The starting design is a 94-residue minibinder that lays a β-sheet and a helix against its target, an SRPBCC domain-containing protein from Galbibacter orientalis.

Target sequence: MESIEHINYIKAPKARVYKTLTSEEGLGQVWTKKLKVKPEVGFINEFDFDEGYITKFKIIELVENNKIVWECTASDKEWIGTKVSFELTEKNNTTTLRLKHYNWKKRTEFYGWCNYNWAMFLLRLKTYCEN

Starting design: GKELYINQRVFKDNMKKGKLIFVAIITGDFELDEEKFDKLQDLKEELDSSDPVTLNLSENSVFVLIEIDSKDPEGLDKAIKLFEDNFEKIKEII

Backbone model:
């Protein structure tokens, strides 16, 4: 099993980063405008990237301001069964965000593409949270 | 000496109209320990205050992201120069 892993530093409190990652307003600014999101364990977040299907992530863990875990239940075949975790720590008004997209079966061309896309997601997240 | 590999691409920003993102990935046989993460965070703080450069870190990779105004005909050249100027600083840390 393979994983995409990123660490990003955001000059904002972890509560702001957590709120952005758990709300329609926040994810709607950094990922896609076409979404349905609620911060409840068991809720299935929906994201439409205009690719002919809806990407669905079940929320399997929430630790307020500290950790979020999603499991992909519908998307491209390679994403189904993968998980995305966000882990947040804070020091000196800077949040360290550890993103992990794990349980990939192998490192495909699509895996490599997603690695770039996660980097851009984190740029948008940082920009949004710091303004 | 250490061997480093650089892959770079330019993407259209699907969330911000009229923006491109230059993304460079520096990969090698290094591992980022706490000291190196701290030094890269200090470098990032310096860059955030003067240049529109963002660093994302992975265990064996450093991502350099630079937002470009698509209307600026020199935007890509400026982004490449910013990357090159900052690459030597990053190389000294990793």
């Amino acid at each position: 099993m393979e994983s995409i892993e990123h660490i990003n530093y955001i000059k904002a409190p972890k509560a702001r980063v957590y709120k952005t990652l758990t709300s329609e307003e926040g994810l709607g600014q950094v990922w896609t405008k076409k979404l349905k999101v609620k911060p409840e364990v068991g809720f299935i977040n929906e994201f439409d990237f205009d690719e002919g299907y809806i990407t669905k992530f079940k929320i399997i863990e929430l630790v307020e301001n500290n950790k979020i875990v999603w499991e992909c239940t519908a998307s491209d075949k390679e994403w189904i069964g993968t998980k995305v975790s966000f882990e947040l720590t804070e020091k000196n008004n800077t949040t360290t965000l550890r993103l992990k997209h794990y349980n990939w079966k192998k490192r495909t061309e699509f895996y490599g593409w997603c690695n770039y896309n996660w980097a851009m997601f984190l740029l948008r997240l940082k920009t949004y949270c710091e303004n | 000496g250490k061997e480093l590999y650089i892959n770079q691409r330019v993407f259209k920003d699907n969330m911000k109209k009229g923006k491109l993102i230059f993304v460079a990935i520096i990969t090698g046989d290094f591992e980022l320990d706490e000291e190196k993460f701290d030094k890269l965070q200090d470098l990032k703080e310096e860059l955030d205050s003067s240049d529109p450069v963002t660093l994302n870190l992975s265990e064996n990779s450093v991502f350099v992201l630079i937002e470009i105004d698509s209307k600026d005909p020199e935007g890509l050249d400026k982004a490449i120069k910013l990357f090159e100027d900052n690459f030597e600083k990053i190389k000294e840390i990793i």

The binder's sheet covers the target's helical surface around Trp113, Tyr116, Met120 and Leu123. Its third strand runs alongside the target's first, which the binder's first helix also meets at Ile7 and Tyr9. All structures and effects on binding here are computed, and none has been tested by experiment. Each replacement is made in the binder, on the best design so far.

Is Arg9Gln predicted to disrupt binding to the target? Yes, severely. Arg9, on the binder's first strand, lies against the target's Trp113 and Tyr116, whereas with glutamine the binder cannot be placed reliably. Arginine's long chain and flat, charged tip suit aromatic rings, and a shorter, neutral amide is probably a poor substitute.

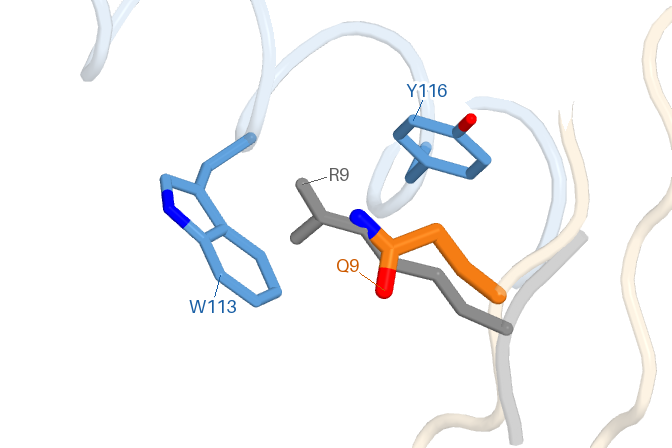
Arg9Gln beside the target's Trp113 and Tyr116, with the old side chain in gray, the new one in orange and target residues in blue. The close-ups each come from a single predicted structure, whose polar contacts are dashed; the text counts only contacts that most of the models share.

Does Arg9Pro make this a better binder in the prediction? No, a much worse one. Again no trustworthy binding position emerges. Proline lacks arginine's reach toward the two aromatic rings, and with no backbone NH it may also disturb the strand.

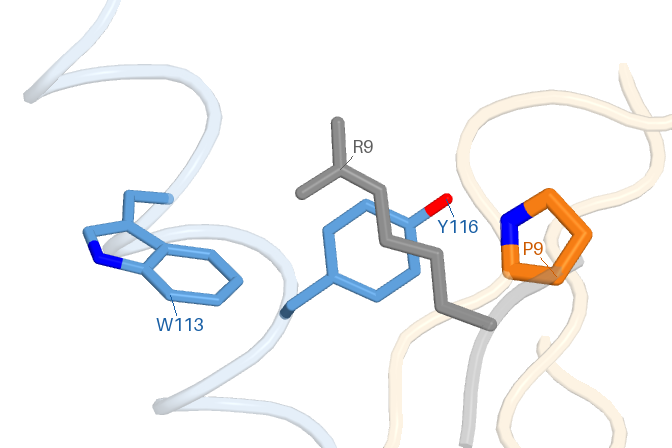
Arg9Pro, overlaid on the earlier design's pose, with the target's Trp113 and Tyr116.

Is Ile21Val a predicted improvement over the best design so far? No, it is a step backward. Valine on the second strand still meets the target's Met120 and Leu123, but the binder's Val23 and Leu65 lose Met120, and its Asn56 loses a hydrogen bond to the backbone of target Ala119. Removing one methyl group may loosen this hydrophobic cluster.

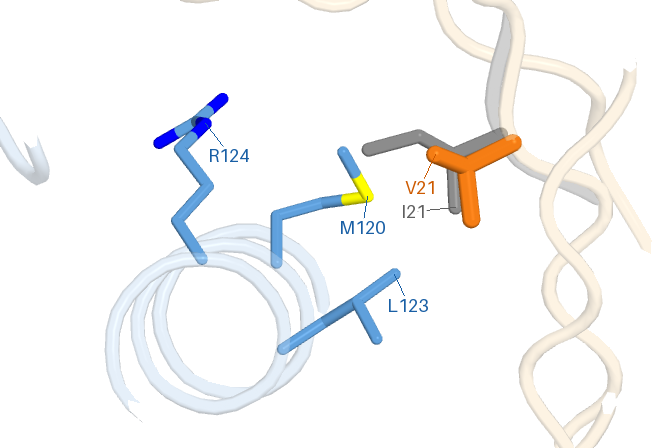
Ile21Val near the target's Met120, Leu123 and Arg124.

Is the Lys44Thr variant expected to retain less affinity? No, it is predicted to hold much more. Lys44, on the binder's first helix, rests against target Tyr9 but brings a positive charge close to target Lys126. Neutral threonine only grazes Tyr9, and the binder's Asn56 loses its hydrogen bond to target Asn8. Relief of the repulsion probably outweighs these losses. This becomes the best design so far, and Thr44 is carried forward.

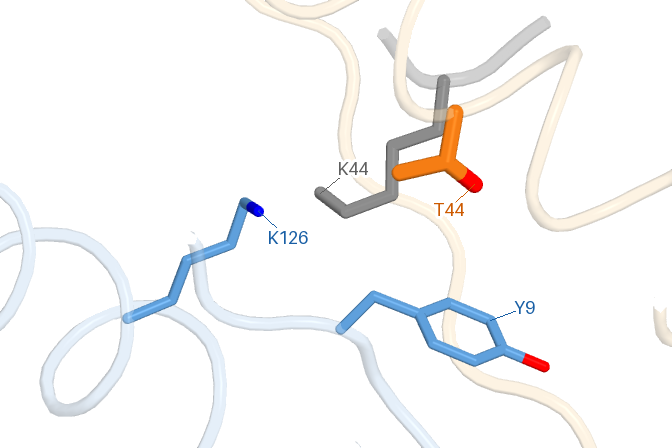
Lys44Thr with the target's Tyr9 and Lys126.

Would Phe37Tyr disrupt binding in the model? Yes, predicted binding weakens. Both rings contact target Ile7 from the binder's first helix, and the binder's Asn56 even regains its bond to target Asn8. The contacts do not explain the loss, though a polar hydroxyl may be unwelcome in this nonpolar spot.

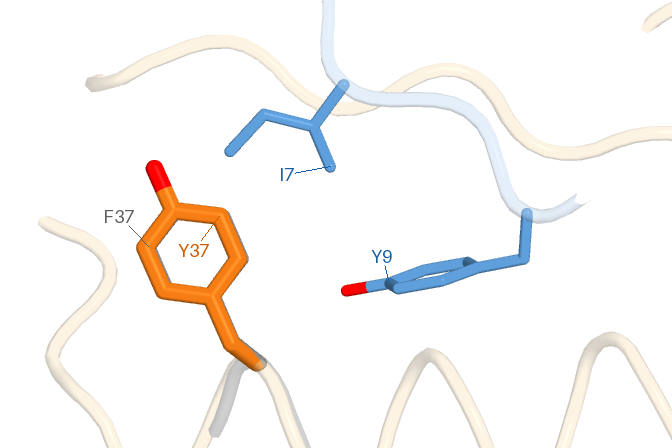
Phe37Tyr next to the target's Ile7 and Tyr9.

Is Phe11Met expected to make a better binder? No, a worse one. Methionine keeps this first-strand position in contact with the target's Trp113, Tyr116 and Met120. The backbone at binder Asn7 and Gln8 gains hydrogen bonds to Tyr116, and binder Asp13 reaches Met120. However, the binder's Asn56, Phe63 and Leu65 lose the target's Leu122, Ala119 and Met120, respectively. A flexible chain may seat the sheet less well than a broad, rigid ring.

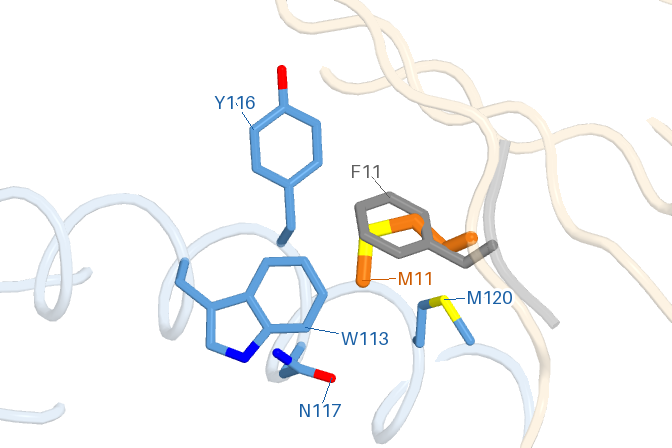
Phe11Met among the target's Trp113, Tyr116, Asn117 and Met120.

Does Phe37Leu improve on the best design so far in the prediction? No, it is on par, and Phe37 stays. Leucine preserves the contact with target Ile7, and the bond from binder Asn56 to target Asn8 returns. Together with the tyrosine result, this suggests that the position needs nonpolar character more than a ring.

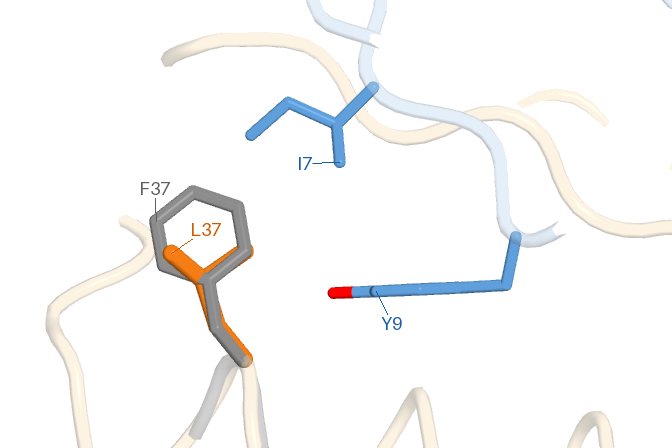
Phe37Leu beside the target's Ile7 and Tyr9.

Does the Val23Ile variant retain less predicted affinity? No, about the same, and Val23 stays. Both branched side chains suit the second strand and touch the target's Tyr116 and Met120. The extra methyl seems to fit without benefit, while binder Asn56 loses target Leu122 and binder Leu65 loses Met120.

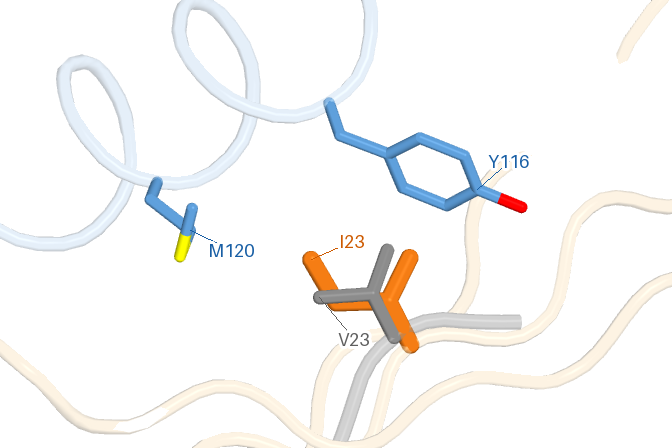
Val23Ile with the target's Tyr116 and Met120.

Is Phe63Met expected to disrupt binding? No, binding looks undisturbed, though the replacement is not kept. On the fourth strand, methionine retains phenylalanine's contacts with the target's His6 and Ala119 but misses Asn115. Binder Asn7 gains a hydrogen bond to target Tyr116, while the binder's Met15, Val23 and Asn56 lose the target's Lys33, Met120 and Leu122, respectively. Either large nonpolar side chain apparently fills this space.

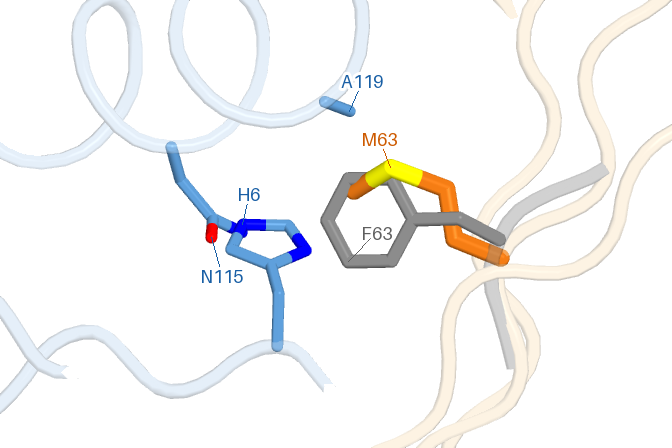
Phe63Met near the target's His6, Asn115 and Ala119.

Does Leu57Asp make a better binder, as modeled? No, a far worse one. Leu57 pairs the binder's third strand with the target through a backbone hydrogen bond to Ile7, and its side chain leans on target Tyr9. Aspartate loses both and merely brushes the target's Glu5 and Ile7. It is a poor strand former, and its charge probably suits neither nonpolar Ile7 nor acidic Glu5.

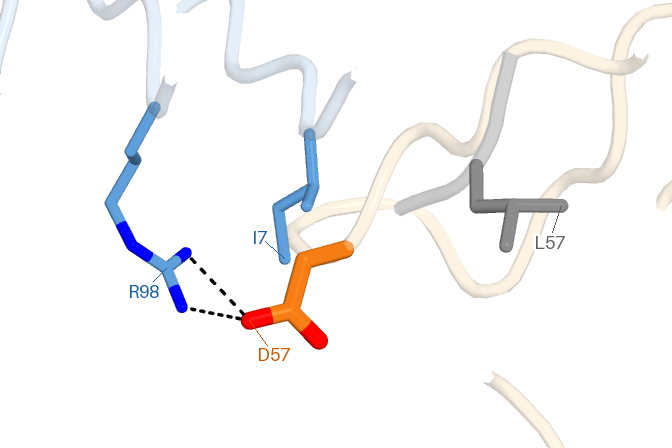
Leu57Asp, with the old binder overlaid on the new pose, beside the target's Ile7 and Arg98.

Is Arg9Ser a computed improvement over the best design so far? No, it is a large step backward. Serine loses target Trp113 and hardly reaches Tyr116, although binder Asn56 recovers its bond to target Asn8. So small a side chain probably leaves uncovered the aromatic surface that arginine spans.

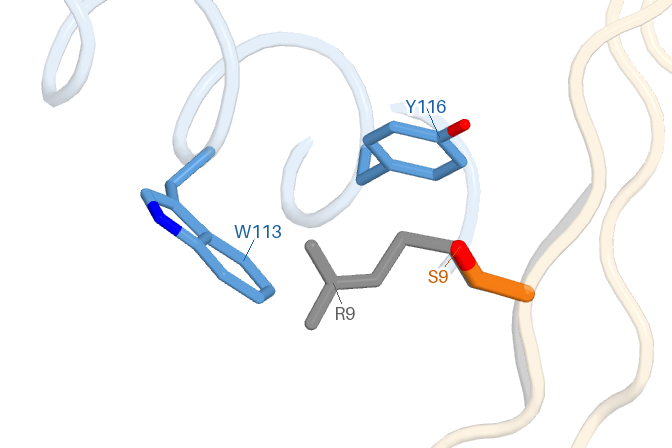
Arg9Ser with the target's Trp113 and Tyr116.

Is the Gln8Phe variant predicted to retain less affinity? Yes, it retains less. At this first-strand position, both glutamine and phenylalanine have only glancing contact with target Tyr116. The ring adds hydrophobic bulk without finding a partner, but the contacts offer no clear cause for the decline.

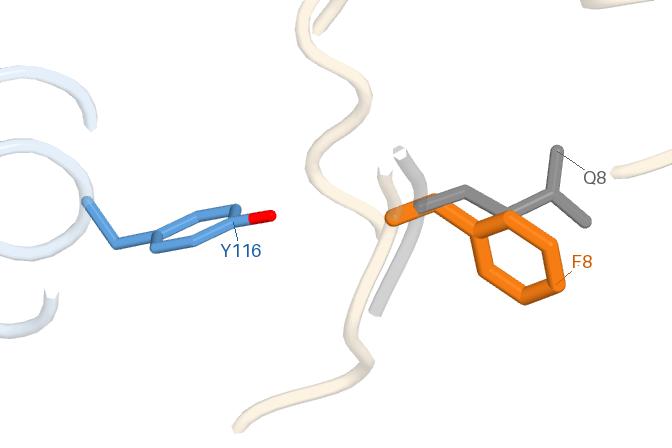
Gln8Phe near the target's Tyr116.

Would Gln41Asn disrupt modeled binding? Yes, it weakens it. The shorter amide still reaches target Tyr9 from the binder's first helix, and binder Asn56 regains its bond to target Asn8, so the contacts leave the result unexplained. Asparagine's lower preference for helices may contribute.

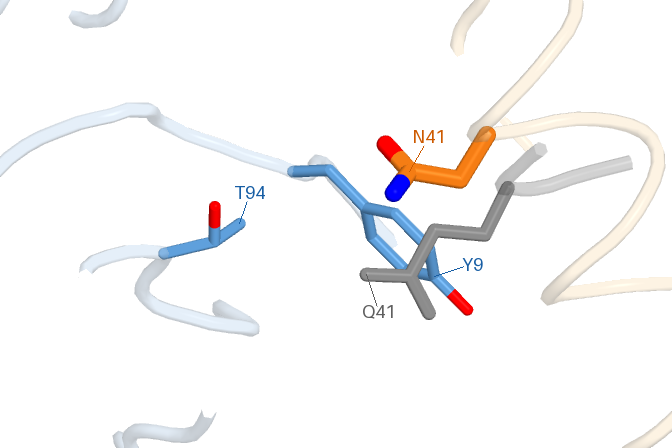
Gln41Asn beside the target's Tyr9 and Thr94.

Is Ser58Val predicted to make a better binder? No, a worse one. Serine on the third strand touches target Glu5, and valine adds His6. Farther away, binder Asp48 moves off the target's Glu130 but also loses its salt bridge to Lys126, and binder Asn56 loses target Leu122. The branched side chain may nudge the binder out of its preferred position.

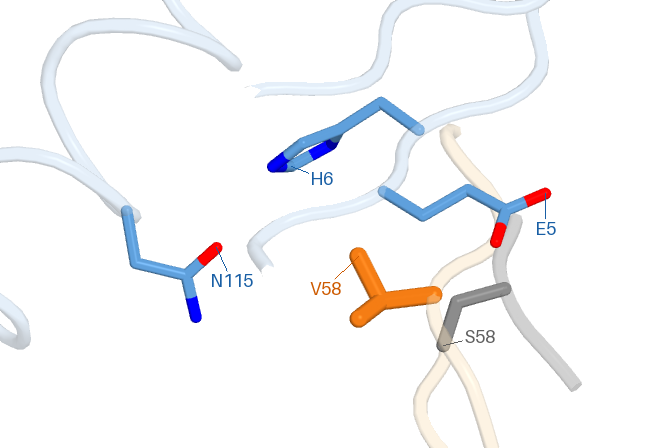
Ser58Val with the target's Glu5, His6 and Asn115.

Is Asn56Ser an expected improvement over the best design so far? Yes, it is an improvement. Asn56, on the third strand, hydrogen-bonds to target His6 and touches Leu122. Serine gives up Leu122 but bonds to both His6 and Asn8, and binder Phe63 now also reaches target Tyr116. The compact hydroxyl seems to fit better between the target's strand and helix. Ser56 joins Thr44 in the new best design so far.

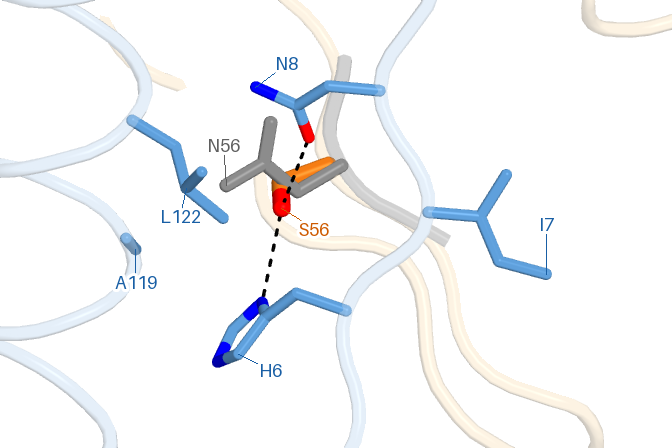
Asn56Ser among the target's His6, Ile7, Asn8, Ala119 and Leu122.

Does the Arg9Tyr variant retain less computed affinity? Yes, far less. Tyrosine contacts and hydrogen-bonds to target Tyr116 but misses Trp113, and binder Val23 loses both Tyr116 and Met120. Binder Ser58 trades its contact with target Glu5 for a hydrogen bond to that residue's backbone. Considering all the replacements here, size alone seems insufficient, and arginine's combination of reach and positive charge is probably what matters.

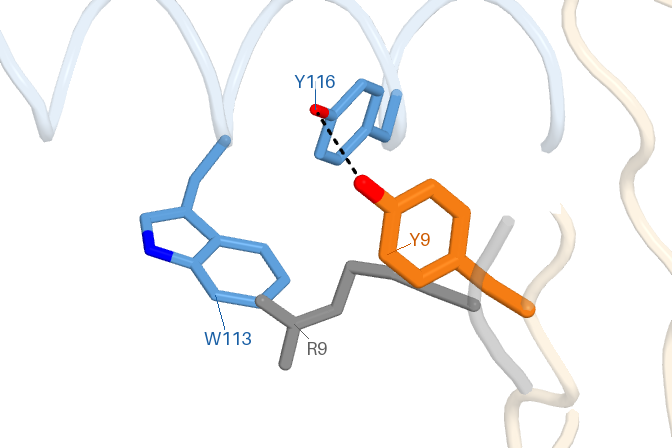
Arg9Tyr beside the target's Trp113 and Tyr116.

Is Gln41Arg predicted to disrupt binding? No, binding looks undisturbed, and Gln41 stays. Arginine lies against target Tyr9 as glutamine does. Unlike asparagine, both are long and comfortable in a helix, which may count for more here than charge.

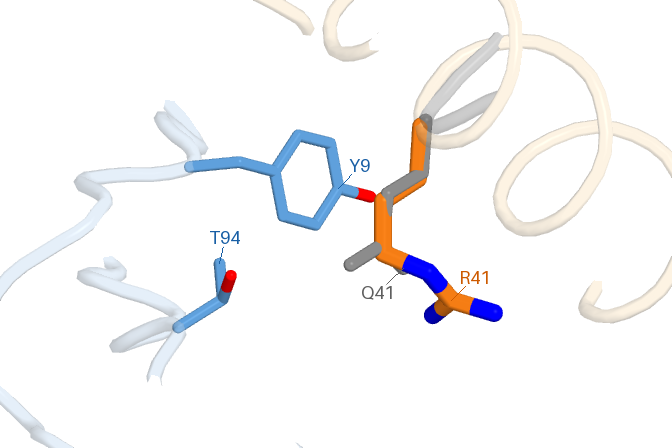
Gln41Arg with the target's Tyr9 and Thr94.

Does Ile25His make a better binder in the model? No, it is about the same, and Ile25 stays. Histidine maintains this second-strand position's contact with target Tyr116, although binder Leu57 loses target Tyr9. A partly polar ring can apparently cover the tyrosine about as well as isoleucine.

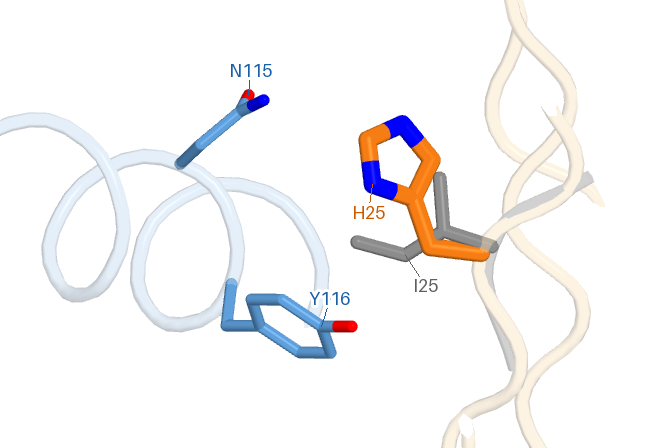
Ile25His near the target's Asn115 and Tyr116.

Is Ile25Ala a predicted improvement over the best design so far? No, it is a major step backward. Alanine still touches target Tyr116, but binder Ser56 loses its bond to target Asn8. Binder Ser58 swaps its contact with target Glu5 for a bond to that residue's backbone, and binder Glu59 gains a salt bridge to target Arg107. Since histidine is tolerated, the likely problem is lost bulk, which lets the interface shift.

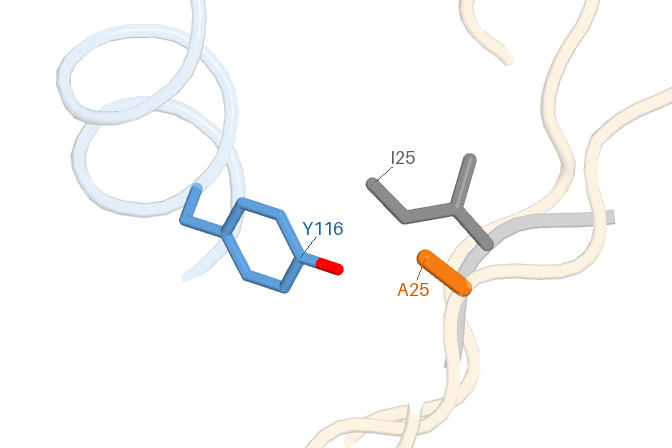
Ile25Ala beside the target's Tyr116.

The best design overall is Lys44Thr/Asn56Ser, which has a confidently modeled interface and is predicted to bind far better than the starting design.

Final design: GKELYINQRVFKDNMKKGKLIFVAIITGDFELDEEKFDKLQDLTEELDSSDPVTLSLSENSVFVLIEIDSKDPEGLDKAIKLFEDNFEKIKEII

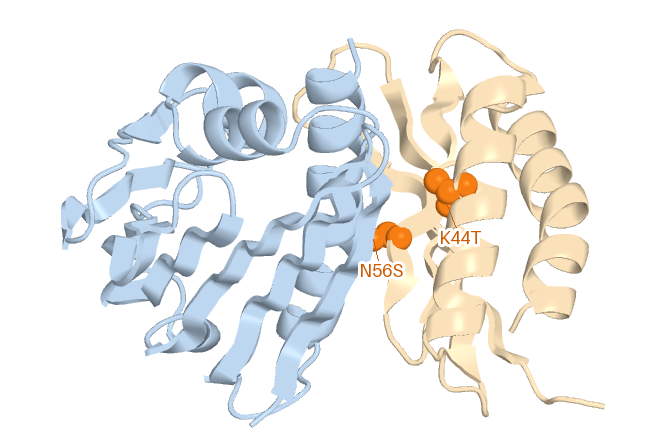
The whole final complex, with the target in pale blue, the binder in pale orange and the side chains changed by Lys44Thr/Asn56Ser as orange spheres.

The predictions favor a binder that thoroughly covers the target's Trp113, Tyr116, Met120 and Leu123. On the binder's sheet, that means arginine at 9, where every alternative tried fares far worse, phenylalanine at 11 and isoleucine at 21. Position 23 accepts valine or isoleucine, 25 needs the bulk of isoleucine or histidine, and 63 takes phenylalanine or methionine.

Along the target's first strand, the predictions favor small polar serines at binder positions 56 and 58, flanking a leucine at 57 that keeps the backbone pairing with target Ile7. On the binder's helix, they favor nonpolar phenylalanine or leucine at 37, a long side chain at 41 and neutral threonine at 44, with Asp48 keeping its salt bridge to target Lys126. They argue against a positive charge at binder position 44, aspartate at 57, tyrosine at 37, added bulk at 8 or 58, and smaller side chains at 21, 25 or 41.